Q: What chemical problem does this site on a redoxin domain-containing protein from Chitinophagaceae pose for a minibinder?

A: Much of it is loop, mixing aromatic and aliphatic side chains with polar groups and exposed backbone. A binder has to cover the greasy parts while satisfying the polar groups it buries. All structures and binding changes here are computed predictions, not measurements.

Q: The target is: MQKLSLLLIASLVFSFSYAQPAVGANAKEISLPNAAGKTISLSSLKGKMVLIDFWASWCGPCRRTVPSLKKIYSAYHSKGFEVYSISLDNDANDWKLAMKEDKISWPSVLDIKGDYAGPWEVNFIPNTFLLDTKGKILAINPSHQELEKMLKDGLK

The 67-residue starting binder is: EEEELKSARRFMRYYFERYKNKKGFKEAFQYFMRENEKILGKENVLRVVKEVDEEFREYFIKNYLLA

The two are predicted to dock like this:
């Protein structure tokens, strides 16, 4: 007597489908280790406006945005702006060296497993997402001029 | 411009190696390549694709150009 398992019906299960990154949607959780190996979760930054920044040490265009972003960070960090920097580097040493060279001081994590670029529909880098203080996506790839305007409007 | 193309080449390899075995990848790849065409232009995408690696180029031809 053969028994057909109903578990095969449950296997209708999967399609690669994430509801990121629509403007107006709540950002899904990201949890990744920093250079010290400590997990920093995106949700730990709620209460601040957060720029999620997907980059890599080998991305010249990414590296070229850093001086301008440091200026904005200096102006708005104390007012409640944070950067959550996600590296797509395959080599942690390249990542750490790039952070030292560029003098990056904001929260920085490494996605060594590649868990987030696909689900977040990151199709090129640099790729950024601005969140309001409750974690809702306000903008995708804002120019630094647009970013400053939104920070000024959203922070006191 | 050459830094943008070098970065795009490395990201295409990164993306492909991480996601090529996921369900729904063909459609995701087509979307991925259309977005890169918006950023780089069609001619630059073709230049970059030739330099990624052979597996990527063959997948691109079969599933994007000829699809």

Each design is compared with the reference, the best binder so far. What follows from mutating the binder's F to Y at position 11 and F to I at position 32?

A: Predicted affinity falls sharply, and the model cannot place the binder reliably. F11, in the first helix, nestles among target W58, L88, V122, N123, F124 and I125, while F32, in the second, rests on target N123. A hydroxyl may suit that largely nonpolar pocket poorly, but either mutation could be responsible.

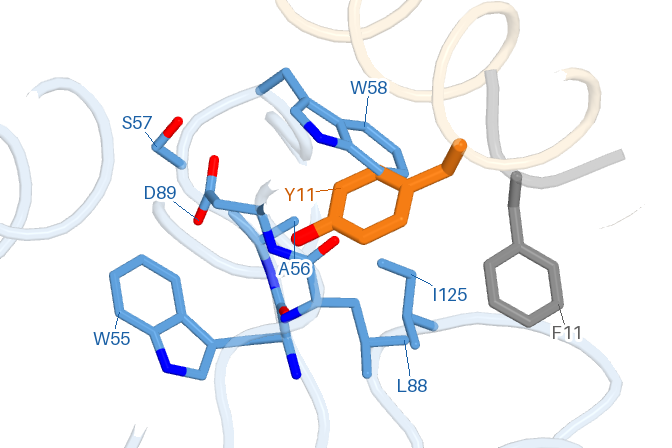
F to Y at position 11, laid onto the earlier pose near target W58, L88 and I125, with the old side chain gray, the new one orange and target residues blue. In every panel, a dashed line is a polar contact in that particular model; some don't hold up in repeat predictions, and the text doesn't count them.

Q: What about E to G at position 3 and E to R at position 4?

A: This is a much poorer predicted binder. E4 lies against target P61 and forms a salt bridge with target R64, whereas R4 only grazes the proline and brings a like charge near the arginine. E3 has little contact to lose, though glycine may loosen the helix.

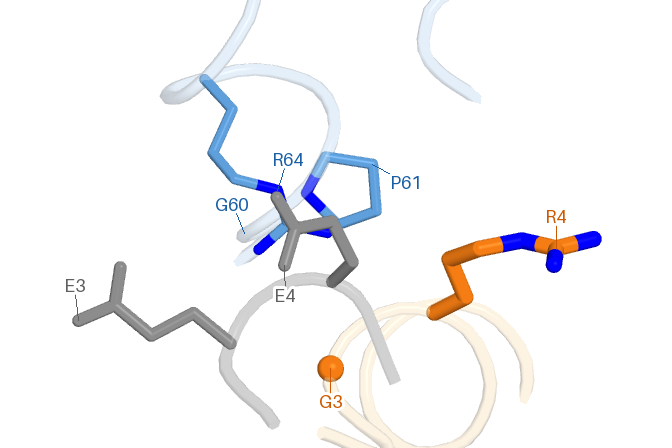
E to R at position 4 and E to G at position 3, beside target G60, P61 and R64.

Q: And E to N at position 3 with R to Q at position 18?

A: Predicted affinity is lower. Binder R18 hydrogen-bonds to target N90, but the shorter glutamine just brushes target K113 and G114. N3 stays peripheral, and the salt bridge from binder E4 disappears, so either lost interaction may contribute.

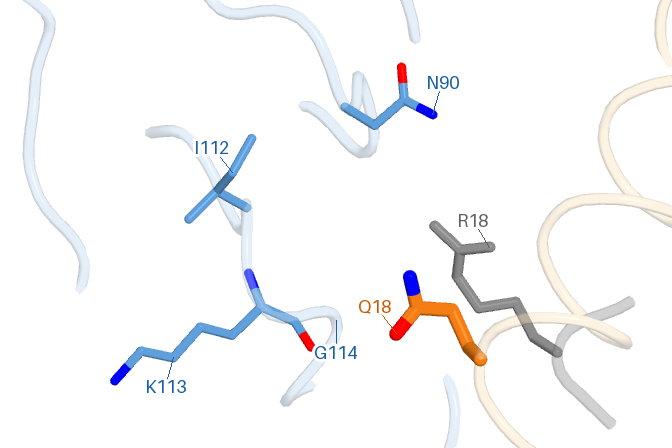
R to Q at position 18, near target N90, K113 and G114.

Q: How does E to D at position 4 fare with Y to Q at position 14?

A: It brings a large predicted loss, with no trustworthy binding arrangement. Aspartate keeps the charge of E4 but shortens its reach, and glutamine removes the ring that lies on target L88. Both are plausible costs.

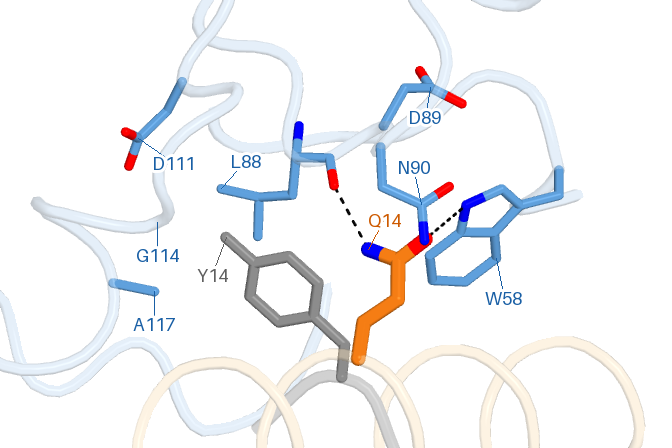
Y to Q at position 14, near target W58, L88 and N90.

Q: What comes of E to D at position 1 and Y to W at position 14?

A: Predicted affinity rises, and this design becomes the reference. Binder W14 keeps the contact with target L88, extends to G114 and A117, and hydrogen-bonds to the L88 backbone, as suits a broad ring with an NH donor. D1, at the previously unengaged tip, takes over the salt bridge to target R64 from E4. The credit cannot be divided between them.

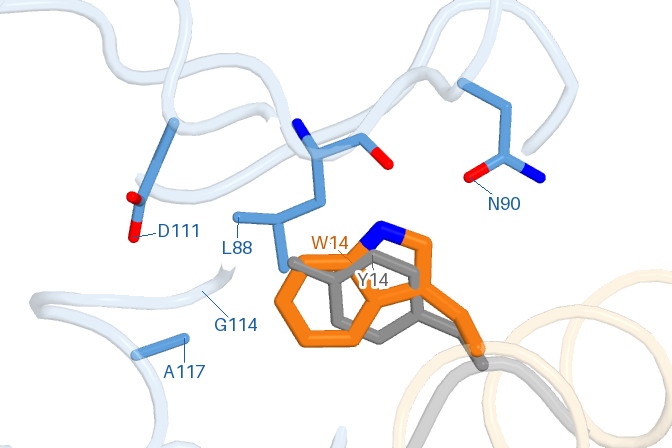
Y to W at position 14, beside target L88, G114 and A117.

Q: In the second helix, what about E to S at position 35 and I to Q at position 39?

A: Predicted affinity is about the same, so neither is kept. S35 hydrogen-bonds to target N123, which E35 hardly reaches, and Q39 leans on target F124 as isoleucine does. Binder Y31 trades its contact with target N123 for a hydrogen bond to target Q20, so the changes may offset.

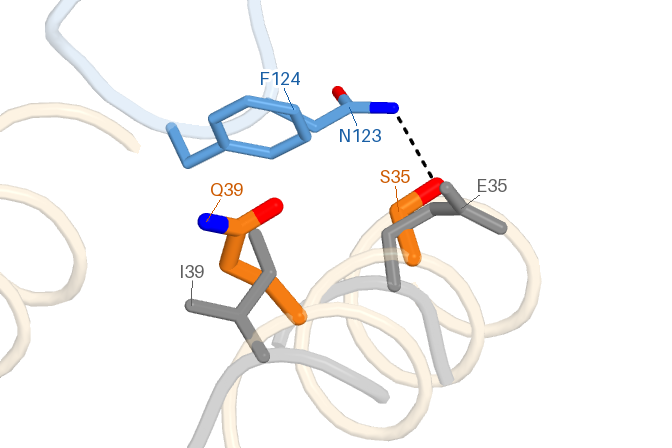
E to S at position 35 and I to Q at position 39, with target N123 and F124.

Q: And R to H at position 18 with I to R at position 39?

A: There is no clear predicted gain or loss, and the reference stands. H18 keeps arginine's hydrogen bond to the target I112 backbone and lies against target K113. It drops the bond to target N90, which binder W14 picks up. R39 still meets target F124, suggesting that a long polar side chain can serve there.

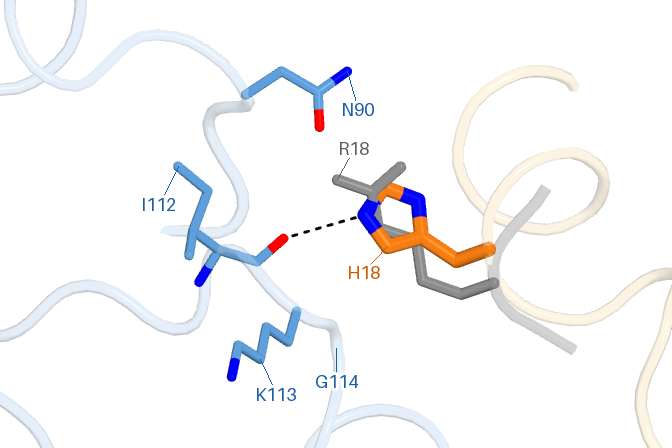
R to H at position 18, near target N90, I112 and K113.

Q: What happens with K to R at position 23 and A to H at position 28?

A: Predicted affinity holds level, and neither carries forward. Binder position 23, in a loop, makes little contact with either residue. H28 stays against target F16 and adds a hydrogen bond to target E121, but an exposed bond may be worth little more than the water it replaces.

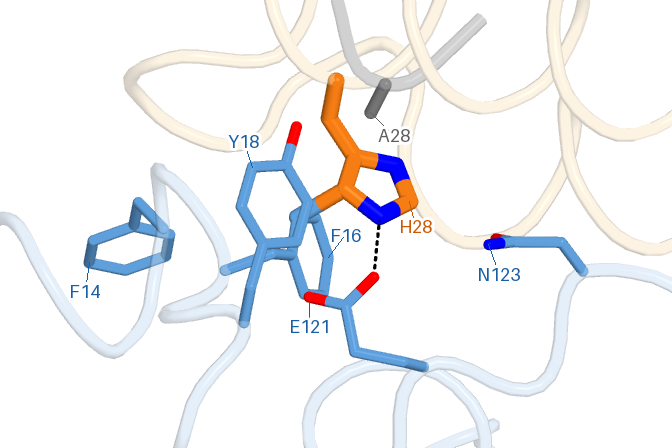
A to H at position 28, near target F16 and E121.

Q: Take D to E at position 1 and N to M at position 36.

A: The predicted loss is large, and no dependable pose emerges. Binder N36 hydrogen-bonds to the backbone of target N123, a role methionine cannot readily fill. Restoring E1 may also cost the salt bridge to target R64, although the starting binder has E1 and docks without that bridge.

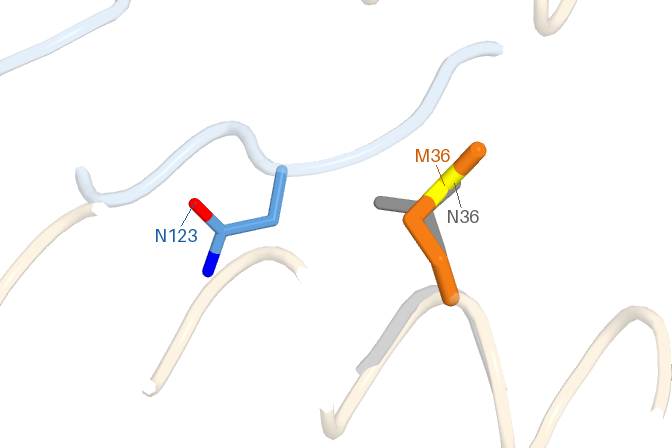
N to M at position 36, laid onto the earlier pose beside target N123.

Q: What about E to S at position 4 and N to S at position 36?

A: Predicted affinity drops steeply, again leaving the placement uncertain. Serine can hydrogen-bond, but may be too short to reach the target N123 backbone from position 36. At position 4 it offers less surface to target P61.

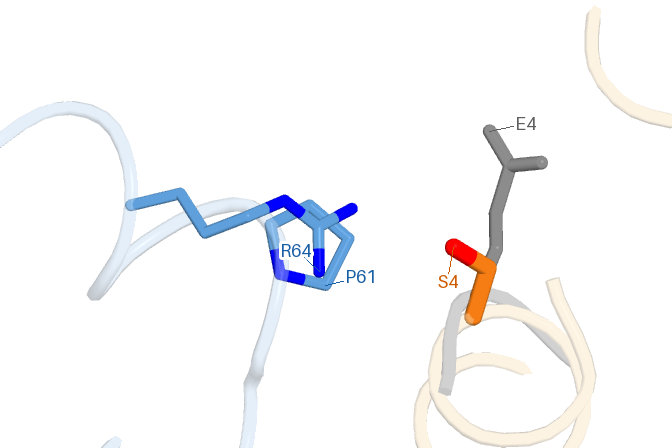
E to S at position 4, laid onto the earlier pose near target P61 and R64.

Q: How about R to I at position 10 and Y to G at position 19?

A: The design is a far poorer predicted binder. Y19 covers target F16, G114 and G118 and hydrogen-bonds to the backbones of those glycines, whose lack of side chains lets a ring come close. G19 loses all of this and may weaken the helix. I10 retains the contact with target W58, so position 19 is the likelier cause.

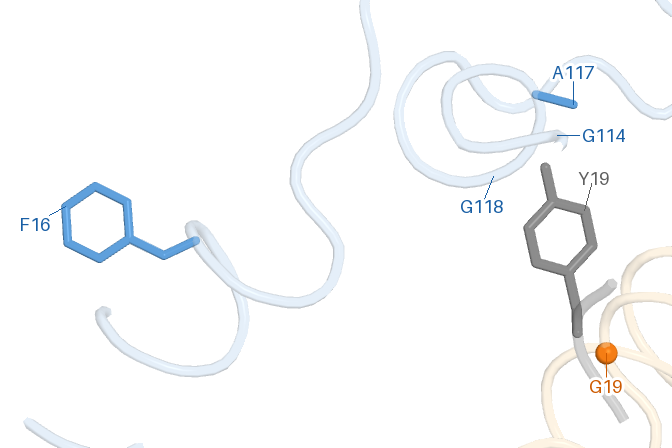
Y to G at position 19, near target F16, G114 and G118.

Q: And Y to I at position 19 with A to L at position 28?

A: Predicted affinity is much lower. Neither new side chain holds a steady contact, so the grip of Y19 and the touch of A28 on target F16 both go. Isoleucine has neither a flat ring nor a hydroxyl, which suggests that greasiness alone is insufficient.

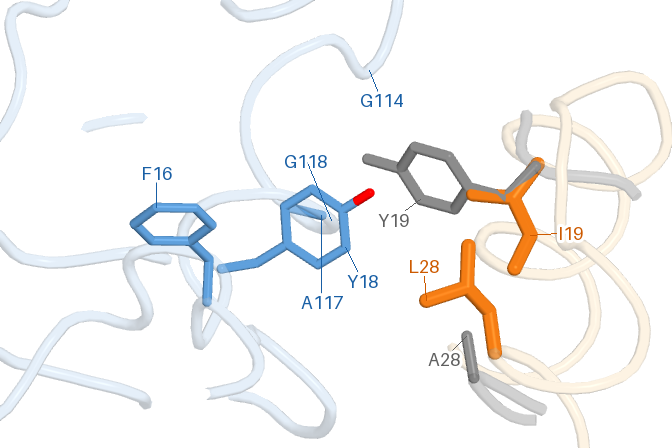
Y to I at position 19 and A to L at position 28, near target F16, G114 and G118.

Q: What does R to K at position 10 do alongside R to H at position 18?

A: Predicted affinity is essentially unchanged, so the reference stays. K10 lies on target W58 as arginine does, both offering a long chain and a positive charge to the ring. H18 again bonds to the target I112 backbone and touches target K113, apparently an adequate substitute.

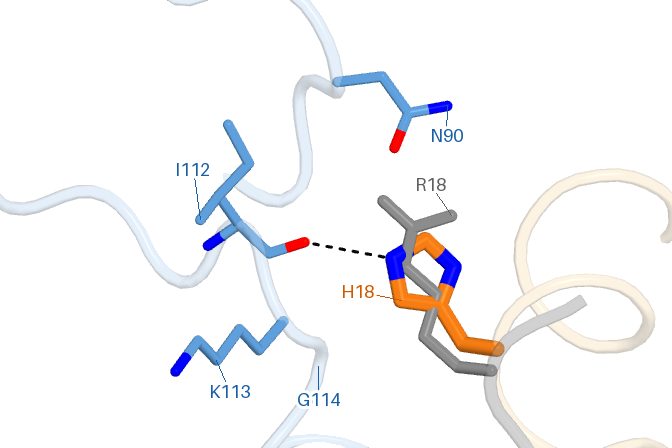
R to H at position 18, beside target I112, K113 and G114.

Q: What of E to Q at position 4 and K to M at position 22?

A: Predicted affinity falls a long way. Q4 still rests on target P61, neither residue at binder position 22 engages steadily, and binder Y19 slips off target G114. These small shifts hardly explain the loss. Removing a negative charge near target R64 might matter, though E4 forms no salt bridge in this reference.

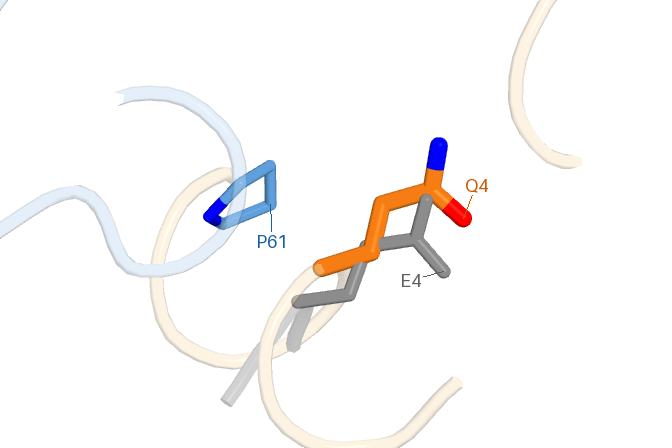
E to Q at position 4, beside target P61.

Q: And R to K at position 10 with F to M at position 32?

A: This is a better predicted binder and the new reference. K10 stays on target W58 and M32 on target N123, while binder S7 gains contact with target P61 and binder Y31 leaves N123. Flexible methionine may fit the asparagine more comfortably than a rigid ring, but the contacts give no clear explanation, and neither mutation appears alone.

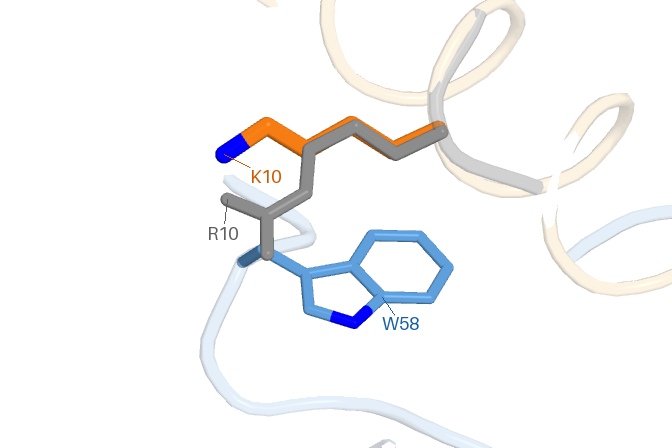
R to K at position 10, against target W58.

Q: What follows from E to D at position 27 and M to A at position 32?

A: A large predicted loss follows. A32 still touches target N123 but has less surface to offer, and D27 loses a faint contact with target Y18. Binder E35 also leaves target N123 and binder Y19 leaves target G114, suggesting a looser fit across both helices.

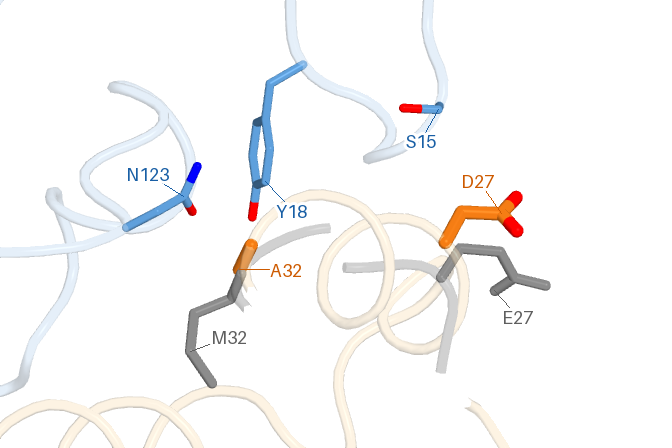
M to A at position 32 and E to D at position 27, near target Y18 and N123.

Q: How do E to M at position 4 and Y to I at position 19 fare?

A: Predicted affinity is far lower. I19 only skims target G114, A117 and G118, without tyrosine's backbone hydrogen bonds or its contacts with target F14 and F16. M4, like E4 here, scarcely meets target P61. A new salt bridge from binder K22 to target D115 does not compensate.

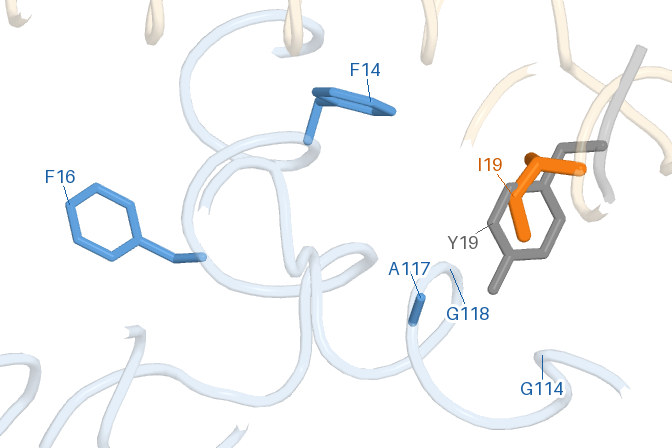
Y to I at position 19, near target F14, F16, G114 and G118.

Q: What about W to Y at position 14 and Y to R at position 15?

A: It is a much poorer predicted binder, and its pose shifts. Binder Y14 keeps touching target L88 but loses the backbone hydrogen bond and the reach to target G114 and A117. R15 gives up tyrosine's contact with target F16 and makes only glancing ones elsewhere. Either change could unseat the helix.

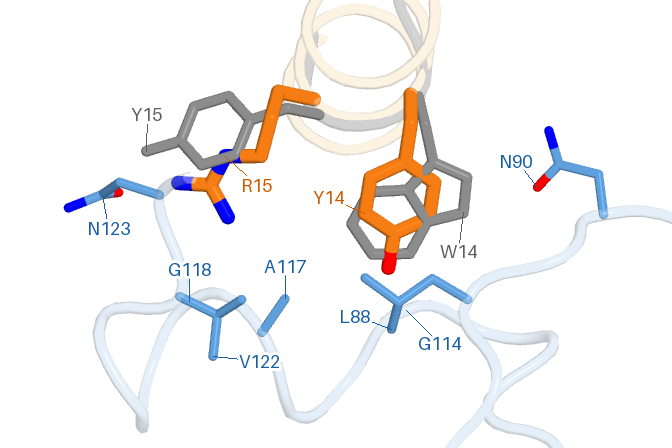
W to Y at position 14 and Y to R at position 15, near target L88, G114, A117 and N123.

Q: Which design comes out best overall?

A: It carries E to D at position 1, R to K at position 10, Y to W at position 14 and F to M at position 32. It is a better predicted binder than the start, with a confidently modelled interface.

Its sequence is: DEEELKSARKFMRWYFERYKNKKGFKEAFQYMMRENEKILGKENVLRVVKEVDEEFREYFIKNYLLA

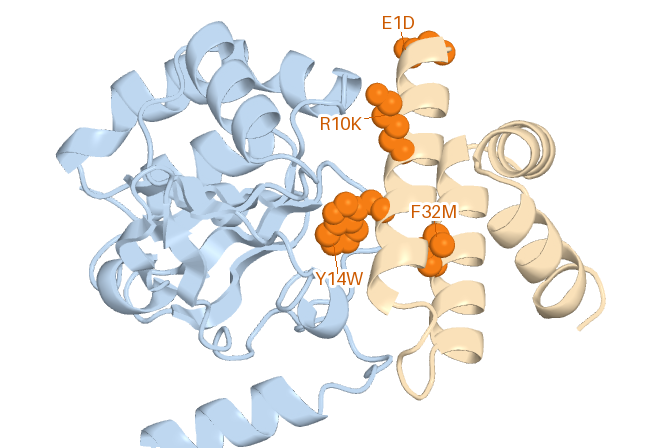
The final complex, with the target pale blue, the binder pale orange and side chains that differ from the start as orange spheres.

Q: What does this target want from a binder?

A: The predictions favor an aromatic face on the first helix: F11 in the pocket around target W58 and I125, W14 against target L88, Y15 on target F16, and Y19 bonding to the backbone at target G114 and G118. Around it, they favor acidic residues at binder positions 1 and 4 near target R64, lysine or arginine at 10, and arginine or histidine at 18. The second helix does best with M32 against target N123 and N36 bonding to its backbone, while positions 23, 35 and 39 appear more tolerant.

Because the mutations come in pairs, these preferences are inferences. The predictions most consistently argue against replacing the binder's E4, Y19 or N36, and they also disfavor a hydroxyl at position 11, a loss of the ring at 14 or 15, and a small or beta-branched side chain at 32.